# Nanobody variants against ribosomal protein bS16

Target, small ribosomal subunit protein bS16 from Lactobacillus acidophilus: MSVKIRMHRAGAKRKPFYRIVVADSRMPRDGRFIEQVGYYNPVSQPKELKLDEDKIFEWLQKGAQPSDTVRSLLSGAGLMAKLHDAKYNK

Starting nanobody (VHH, 115 residues): QLQLVESGGGLVQAGGSMRLSCAASRNIGDYDMGWHRQAPGKQRELVAKIFDGIVIYADSVKGRFTISRDNTKNTVYLQMNSLKVEDTAVYYCAARLTYSFPEYWGQGTQVTVSS

Predicted complex (target, then binder):
């Protein structure tokens, strides 16, 4: 089973809002998911991001693959650097 | 390389406000910027981060603190409102080049909130 961390669209037609979810890669993008691990509001000022870093870190260590958009958010939040340190440093 | 100098700390009464500044030695447009703090006897913790127009706040400061940046002045700010005694700490500015792993840190500025 391949697991991804990806955006799950919610909100209104002209007010996008995204749940950041862990899902089976075989499921439709906006279908059922295993659990929500954050949210992203790209239309607020400033844009708002919330991440459950502990859960995301555990899933990444289990081999979950973030989508490109999620990876960029995790990188800016510092979680990708934390994962790198866990693999290659102390 | 990149040098960061914090300023604006000091003594303030609980319920008061204070604005911290972090001046960078060069353009910060490509950097993810943040504020951390360390209270006596505690580990350093994230306070706020700003990158790509996105902000993250620690739960303990959300709604009270605001991070912002002015790339034309190479400066990052932390506006702190409704200050509590538990906000007492040394506040550090941090920067990371986007998609890079090394972080740069300032020397810190002391914030003391009296009851």
């Amino acid at each position: 089973m391949s697991v991804k961390i990806r955006m799950h669209r919610a909100g209104a037609k002209r007010k996008p809002f995204y749940r950041i979810v862990v899902a089976d890669s075989r499921m439709p993008r906006d279908g059922r998911f295993i659990e929500q691990v954050g949210y992203y509001n790209p239309v607020s000022q400033p844009k708002e991001l919330k991440l459950d870093e502990d859960k995301i870190f555990e899933w990444l260590q289990k081999g979950a693959q973030p989508s490109d958009t999620v990876r960029s958010l995790l990188s800016g939040a510092g979680l990708m650097a934390k994962l790198h340190d866990a693999k290659y440093n102390k | 390389q990149l040098q960061l100098v914090e300023s604006g700390g000091g003594l303030v009464q609980a319920g008061g406000s204070m604005r911290l500044s972090c001046a960078a030695s060069r353009n910060i447009g490509d950097y993810d910027m943040g504020w951390h703090r360390q209270a006596p006897g505690k580990q350093r913790e994230l306070v706020a981060k700003i990158f790509d127009g996105i902000v993250i706040y620690a739960d303990s400061v959300k709604g009270r603190f605001t991070i912002s940046r002015d790339n034309t002045k190479n400066t990052v700010y932390l506006q702190m409102n409704s200050l509590k005694v538990e906000d007492t700490a040394v506040y550090y500015c941090a920067a990371r080049l986007t998609y890079s792993f090394p972080e740069y840190w300032g020397q810190g500025t002391q914030v003391t909130v009296s009851s």

The site combined a target strand region, around Y40 and K47 to L49, with a helical surface from S72 to H84. In the starting design, binder CDR2 ran alongside target P46 to L49 and reached across to L73, G76 and A77. In CDR3, binder Y99 met target S72 and S75, and binder F101 rested against target H84.

Residues are numbered sequentially along each chain, with no antibody numbering scheme. All structures and binding changes came from a computational model assessing predicted interfaces, and none was measured. Each variant was compared with the parent sequence, meaning the best design up to that point.

## 1. G53I

G53I: predicted to be a far worse binder. In the parent sequence, binder G53 in CDR2 formed a backbone-to-backbone hydrogen bond with target K47. With isoleucine, the nanobody could not be placed reliably on the target. A branched, nonpolar side chain may have been a poor neighbor for the lysine or disturbed the backbone pairing. G53 stayed.

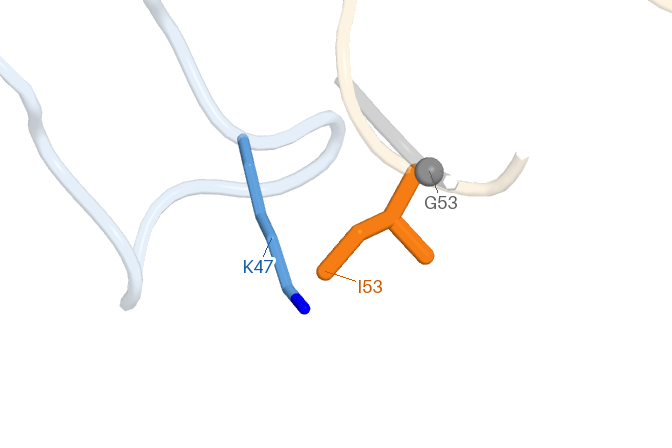
G53I overlaid on the parent pose near target K47, with the old side chain gray, the new one orange and the target blue. Only one of the repeated predictions is pictured each time, with dashes for its possible hydrogen bonds; the text follows the consensus of the predictions, so the two can differ.

## 2. F51D

With F51D, the nanobody was expected to bind far less strongly. The ring of binder F51, in CDR2, had lain against target L73, G76 and A77, and the variant had no dependable binding geometry. Aspartate probably both removed that packing and brought a charge to a nonpolar patch, where shedding its water would be costly. F51 was retained.

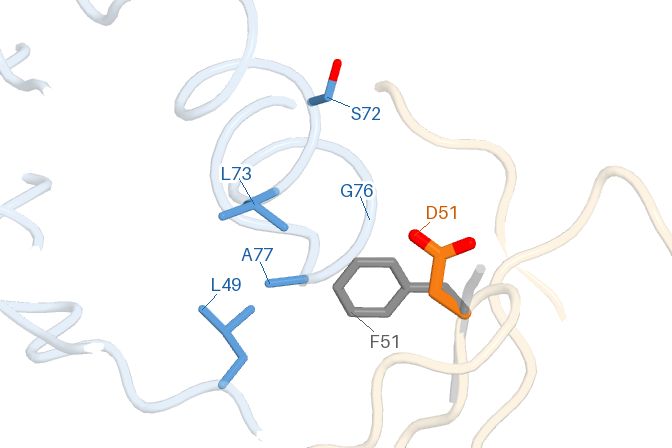
F51D on the parent pose, with target L49, S72, L73, G76 and A77.

## 3. D52E

What D52E produced was essentially unaltered predicted binding. Binder D52 in CDR2 only grazed target K47, and the longer glutamate found no consistent partner. The mutation preserved the charge at a position that seemed to contribute little direct contact. The parent sequence kept D52.

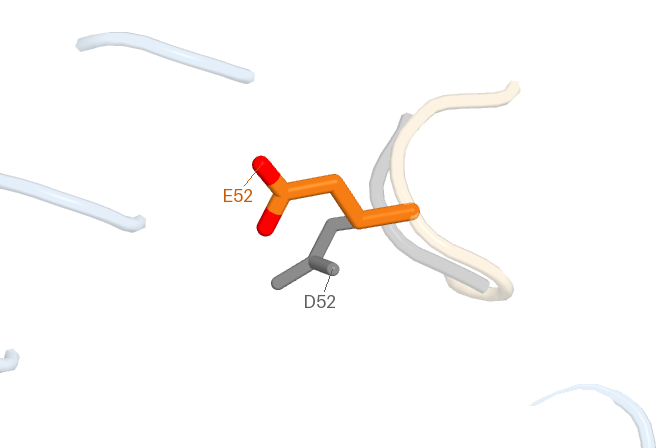
D52E, with no target residue near enough to be drawn.

## 4. F51R

F51R: a far worse binder in the model. The contacts of binder F51 with target L73, G76 and A77 gave way to an uncertain placement. A positive charge fared as poorly as a negative one, suggesting that this patch preferred a nonpolar partner. The mutation was dropped.

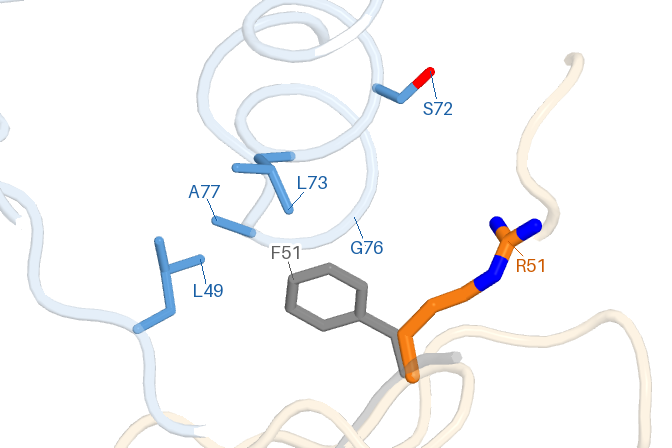
F51R overlaid on the parent pose beside target L49, S72, L73, G76 and A77.

## 5. K49F

Once given K49F, the nanobody was predicted to bind much less strongly. Binder K49 in CDR2 had leaned on target A77, but no trustworthy complex emerged with phenylalanine. A rigid ring may not have fitted where the slender, flexible lysine did, and it could not offer the same polar tip. K49 stayed.

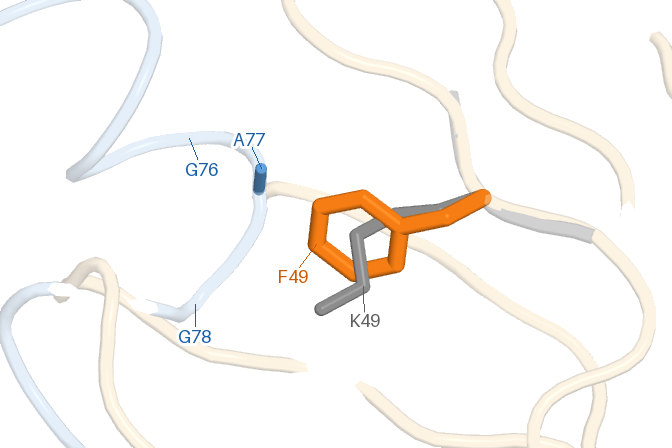
K49F on the parent pose, with target G76, A77 and G78.

## 6. K49F/R96T

What K49F/R96T produced was far weaker computed binding. In the parent sequence, binder K49 contacted target A77, while binder R96 in CDR3 skimmed target S75, G78 and A81. The variant's position on the target was unresolved. K49F alone had already caused a large drop, so all that could be said of R96T was that it gave no rescue. Neither mutation was kept.

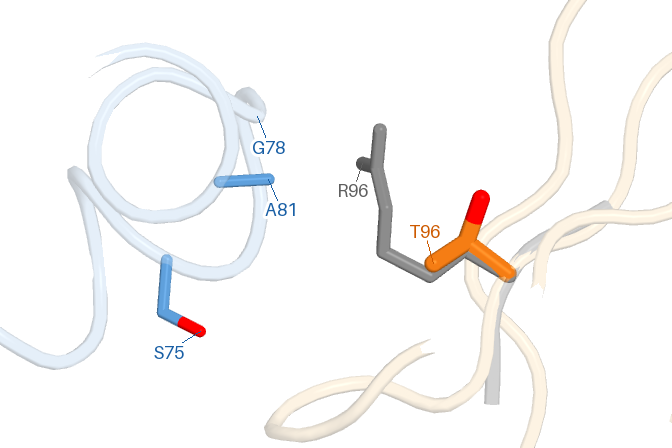
R96T from the double variant, overlaid on the parent pose near target S75, G78 and A81.

## 7. D32N

D32N: predicted to be a better binder. Binder D32 in CDR1 had made only glancing contact with target S75 and G76, whereas N32 formed a hydrogen bond to the G76 backbone. Asparagine is about the size of aspartate, but its amide can donate a hydrogen bond, which would suit an exposed backbone carbonyl. That was the likely source of the gain. D32N entered the parent sequence.

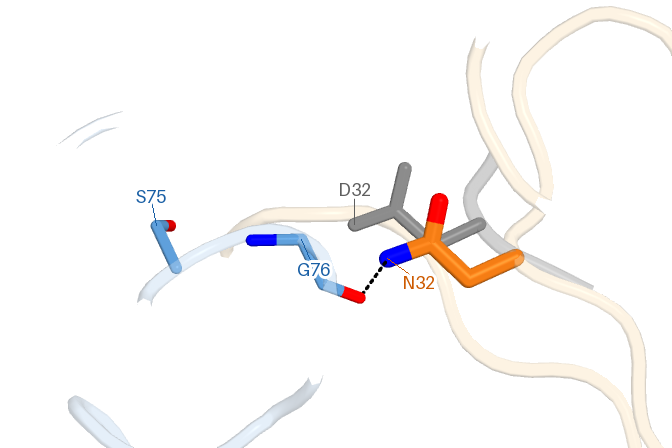
D32N beside target S75 and G76.

## 8. G53L/F101I

With G53L/F101I, the nanobody was expected to bind far less strongly. Binder G53 had paired with the backbone of target K47, and binder F101 in CDR3 had covered target A81 and H84. No convincing arrangement was found for the variant. Leucine may have shared the difficulty of isoleucine at position 53, but its effect could not be separated from the loss of the F101 ring. Both mutations were dropped.

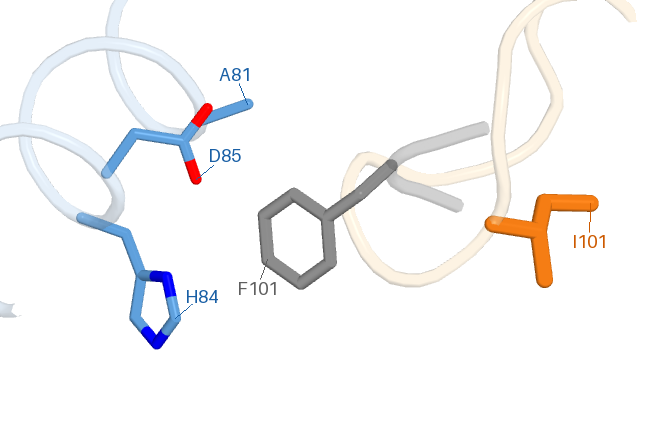
F101I from the double variant, laid onto the parent pose with target A81, H84 and D85.

## 9. V55W

What V55W produced was much weaker predicted binding. Binder V55 in CDR2 sat against target P46, and its backbone hydrogen-bonded to those of target K47 and L49, as neighboring strands do in a sheet. The tryptophan variant lacked a well-defined pose. Its bulky ring may have kept the backbones from lining up. V55 was retained.

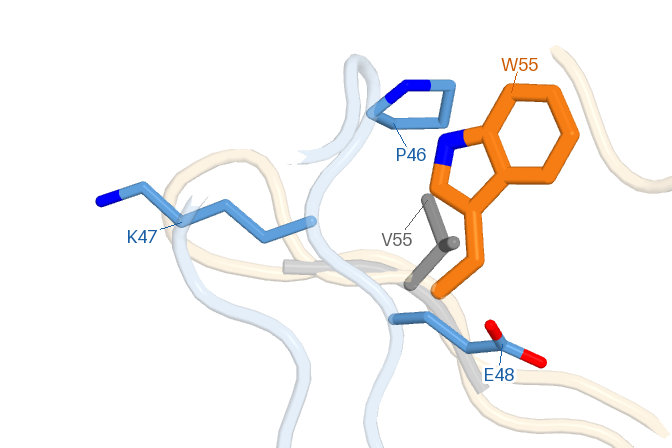
V55W with target P46, K47 and E48.

## 10. F51I

F51I: computed to be a far worse binder. In the current parent sequence, binder F51 contacted target L49, G76 and A77, while the variant could not be positioned with confidence. Hydrophobicity alone therefore seemed insufficient. The shorter, branched isoleucine probably lacked the reach and flat face that let phenylalanine lie over the small helix residues. F51 stayed.

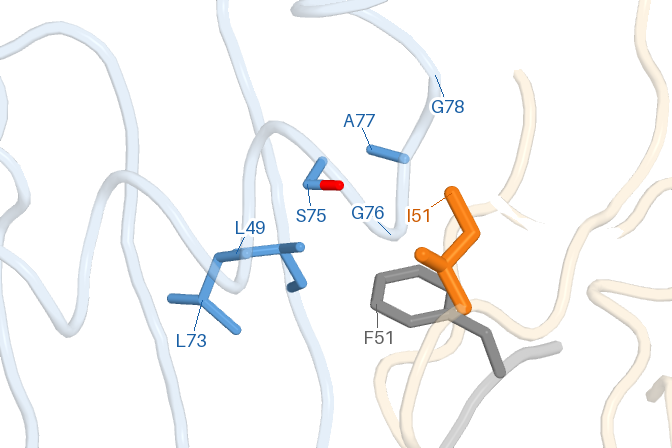
F51I on the parent pose, with target L49, L73 and S75 to G78.

## 11. G53Y

Carrying G53Y, the nanobody was predicted to bind much less strongly. The parent's backbone hydrogen bond from binder G53 to target K47 could not be followed into the variant, whose placement was doubtful. Together with G53I, this suggested that bulky, largely nonpolar side chains were poorly accommodated here. The mutation was not kept.

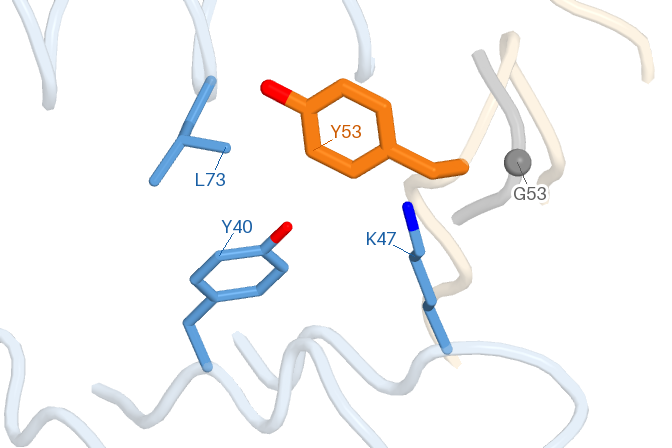
G53Y among target Y40, K47 and L73.

## 12. G53D

What G53D produced was tighter predicted binding. Binder D53 preserved the backbone hydrogen bond with target K47, and it also packed against that lysine and formed a salt bridge with it. Elsewhere, binder I56 lost contact with target A77, a cost the new interactions apparently outweighed.

Position 53 thus had room for a side chain. Aspartate probably differed from the earlier replacements in offering a compact group with a charge complementary to the lysine. G53D joined D32N in the parent sequence.

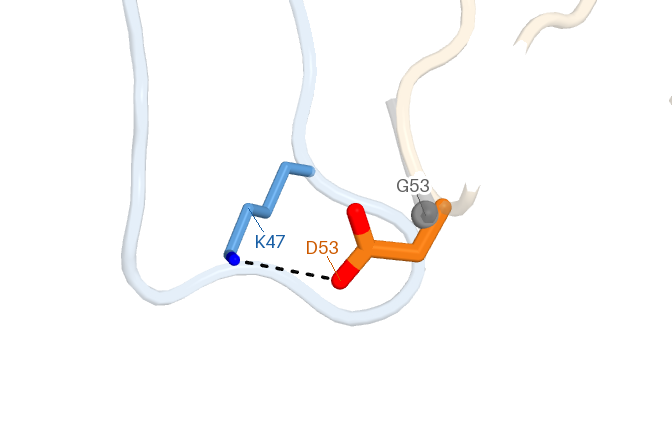
G53D beside target K47.

## 13. I56F

I56F: a far worse binder by prediction. Binder I56 in CDR2 had made an aliphatic contact with target L49, and the phenylalanine variant yielded no reliable complex. Since both side chains are nonpolar, the ring's size or shape was the more likely problem. I56 was retained.

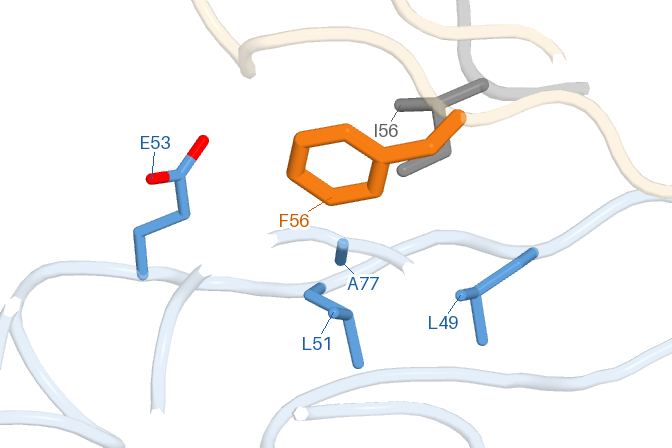
I56F with target L49, L51, E53 and A77.

## 14. N32T/Y99N

With N32T/Y99N, the nanobody was expected to bind more strongly. Binder T32 maintained the hydrogen bond to the target G76 backbone, a role its hydroxyl could take over from the amide. In CDR3, binder Y99 had by now been lying against target M80, A81 and H84, whereas N99 only brushed S75, M80 and A81. Binder F101 gained packing against target A81.

The smaller residue at 99 may have let CDR3 settle differently, or threonine may have fitted better at 32. Neither mutation was tested alone, so the gain belonged to the pair. Both joined G53D in the parent sequence.

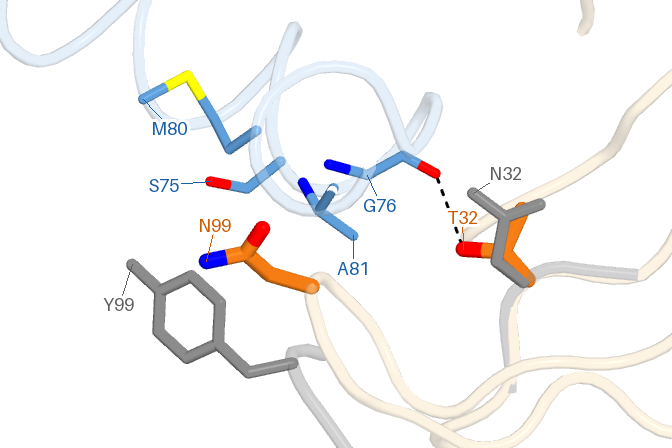
N32T/Y99N with target S75, G76, M80 and A81, the earlier binder laid onto the variant's pose.

## 15. V55R

What V55R produced was far weaker modelled binding. Like valine, binder R55 contacted target P46 and made backbone hydrogen bonds with target K47 and L49, so the contacts did not explain the drop. Taken with V55W, the result suggested a preference for a compact side chain. V55 stayed.

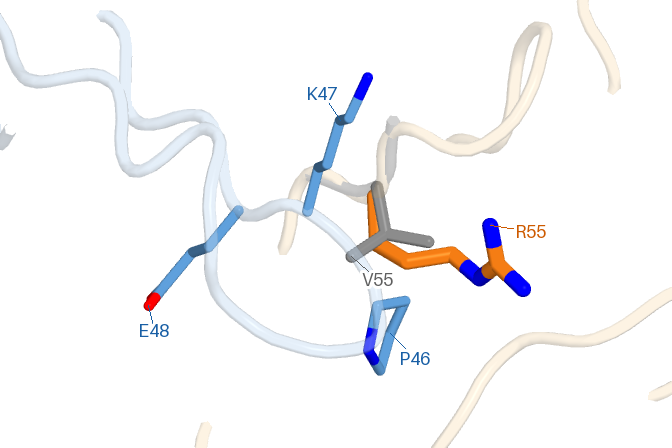
V55R alongside target P46, K47 and E48.

## 16. I54Q

I54Q: predicted to be a much worse binder. Binder I54 in CDR2 had nestled among target Y40, K47 and L49, where an aromatic ring, the lysine's carbon chain and a leucine offered nonpolar surface. With glutamine, the binding geometry became uncertain. Its polar amide was probably a poor match for those surroundings. I54 was retained.

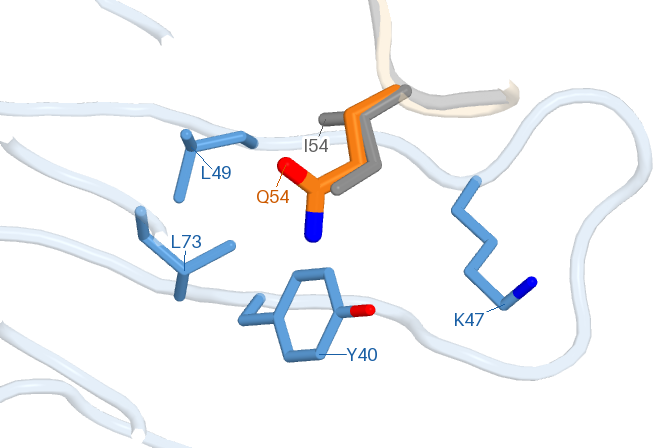
I54Q overlaid on the parent pose, with target Y40, K47, L49 and L73.

## 17. F51L/D53E

Once given F51L/D53E, the nanobody was expected to bind far less strongly. Binder F51 had bridged target L49, G76 and A77, and binder D53 had engaged target K47 through both backbone and side chain. No credible pose emerged for the variant. Losing the ring was a plausible cause, given the other mutations at 51, but the longer glutamate might also have misplaced the charge. Neither was carried forward.

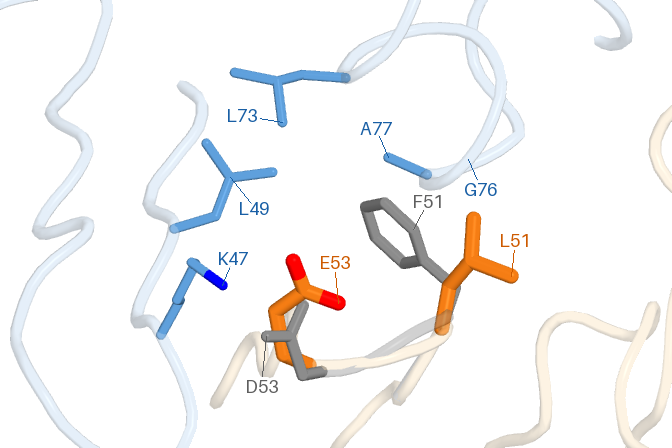
F51L/D53E on the parent pose, with target K47, L49, L73, G76 and A77.

## 18. T32V

What T32V produced was weaker predicted binding. Binder V32 lost the hydrogen bond to the target G76 backbone and kept only marginal contact there, while binder I54 also lost its packing against target Y40. Valine has nearly the shape of threonine, with a methyl in place of the hydroxyl, so the comparison pointed to hydrogen bonding as the useful feature at 32. T32 stayed.

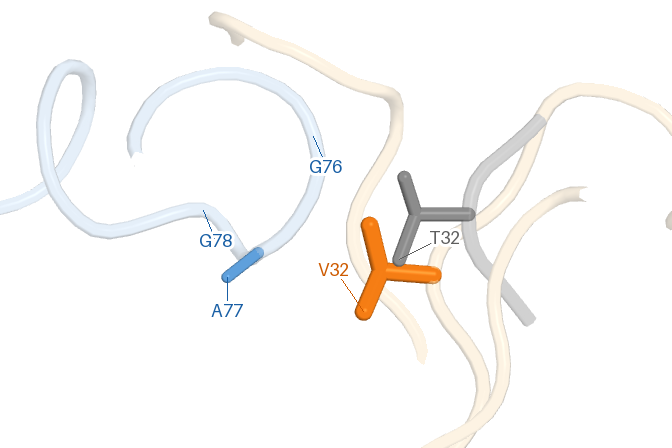
T32V near target G76, A77 and G78.

## 19. F51N

F51N: computed to be a far worse binder. Without the binder ring that had contacted target L49, G76 and A77, the model could not settle on a complex. Asparagine is neutral, so unwanted charge could not account for every loss at 51. The missing aromatic surface was the more consistent explanation. The parent sequence kept F51.

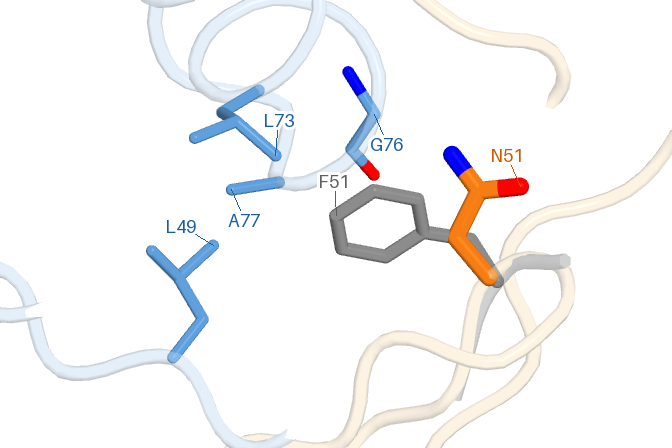
F51N laid onto the parent pose beside target L49, L73, G76 and A77.

## The best design and what the target favored

The best design was the variant from entry 14: QLQLVESGGGLVQAGGSMRLSCAASRNIGDYTMGWHRQAPGKQRELVAKIFDDIVIYADSVKGRFTISRDNTKNTVYLQMNSLKVEDTAVYYCAARLTNSFPEYWGQGTQVTVSS

It differed from the start by D32T/G53D/Y99N and was predicted to bind far better, with a confidently modelled interface.

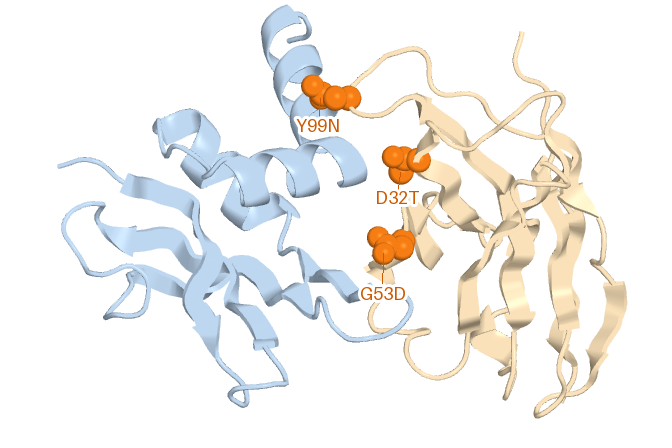
The whole final complex, with the target pale blue, the binder pale orange and the side chains that differ from the start as orange spheres.

The predictions favored an interface built around binder CDR2. They called for an aromatic F51 over target L49, G76 and A77, a short acidic D53 beside target K47, and a nonpolar I54 among target Y40, K47 and L49. A compact binder V55 suited the backbone pairing with the target strand, and an aliphatic I56 suited target L49. Binder K49, which hydrogen-bonded to the target A77 backbone in the final model, was preferred to phenylalanine.

In CDR1, the predictions favored a small, neutral hydrogen-bond donor at 32, threonine or asparagine, facing target G76. In CDR3, binder R96 contacted target A81, T98 met target S75, and F101 lay against target A81 and D85, while N99 was favored only as tested together with T32. The framework added salt bridges from binder D59 to target K50 and from binder K62 to target E48, with K62 also hydrogen-bonding to target Y39. No variant isolated the worth of these CDR3 or framework contacts.

The changes to avoid, by these predictions, were charged, polar or aliphatic replacements for binder F51, bulky nonpolar groups at 53, a polar amide at 54, large side chains at 55, phenylalanine at 49 or 56, and a side chain unable to donate a hydrogen bond at 32.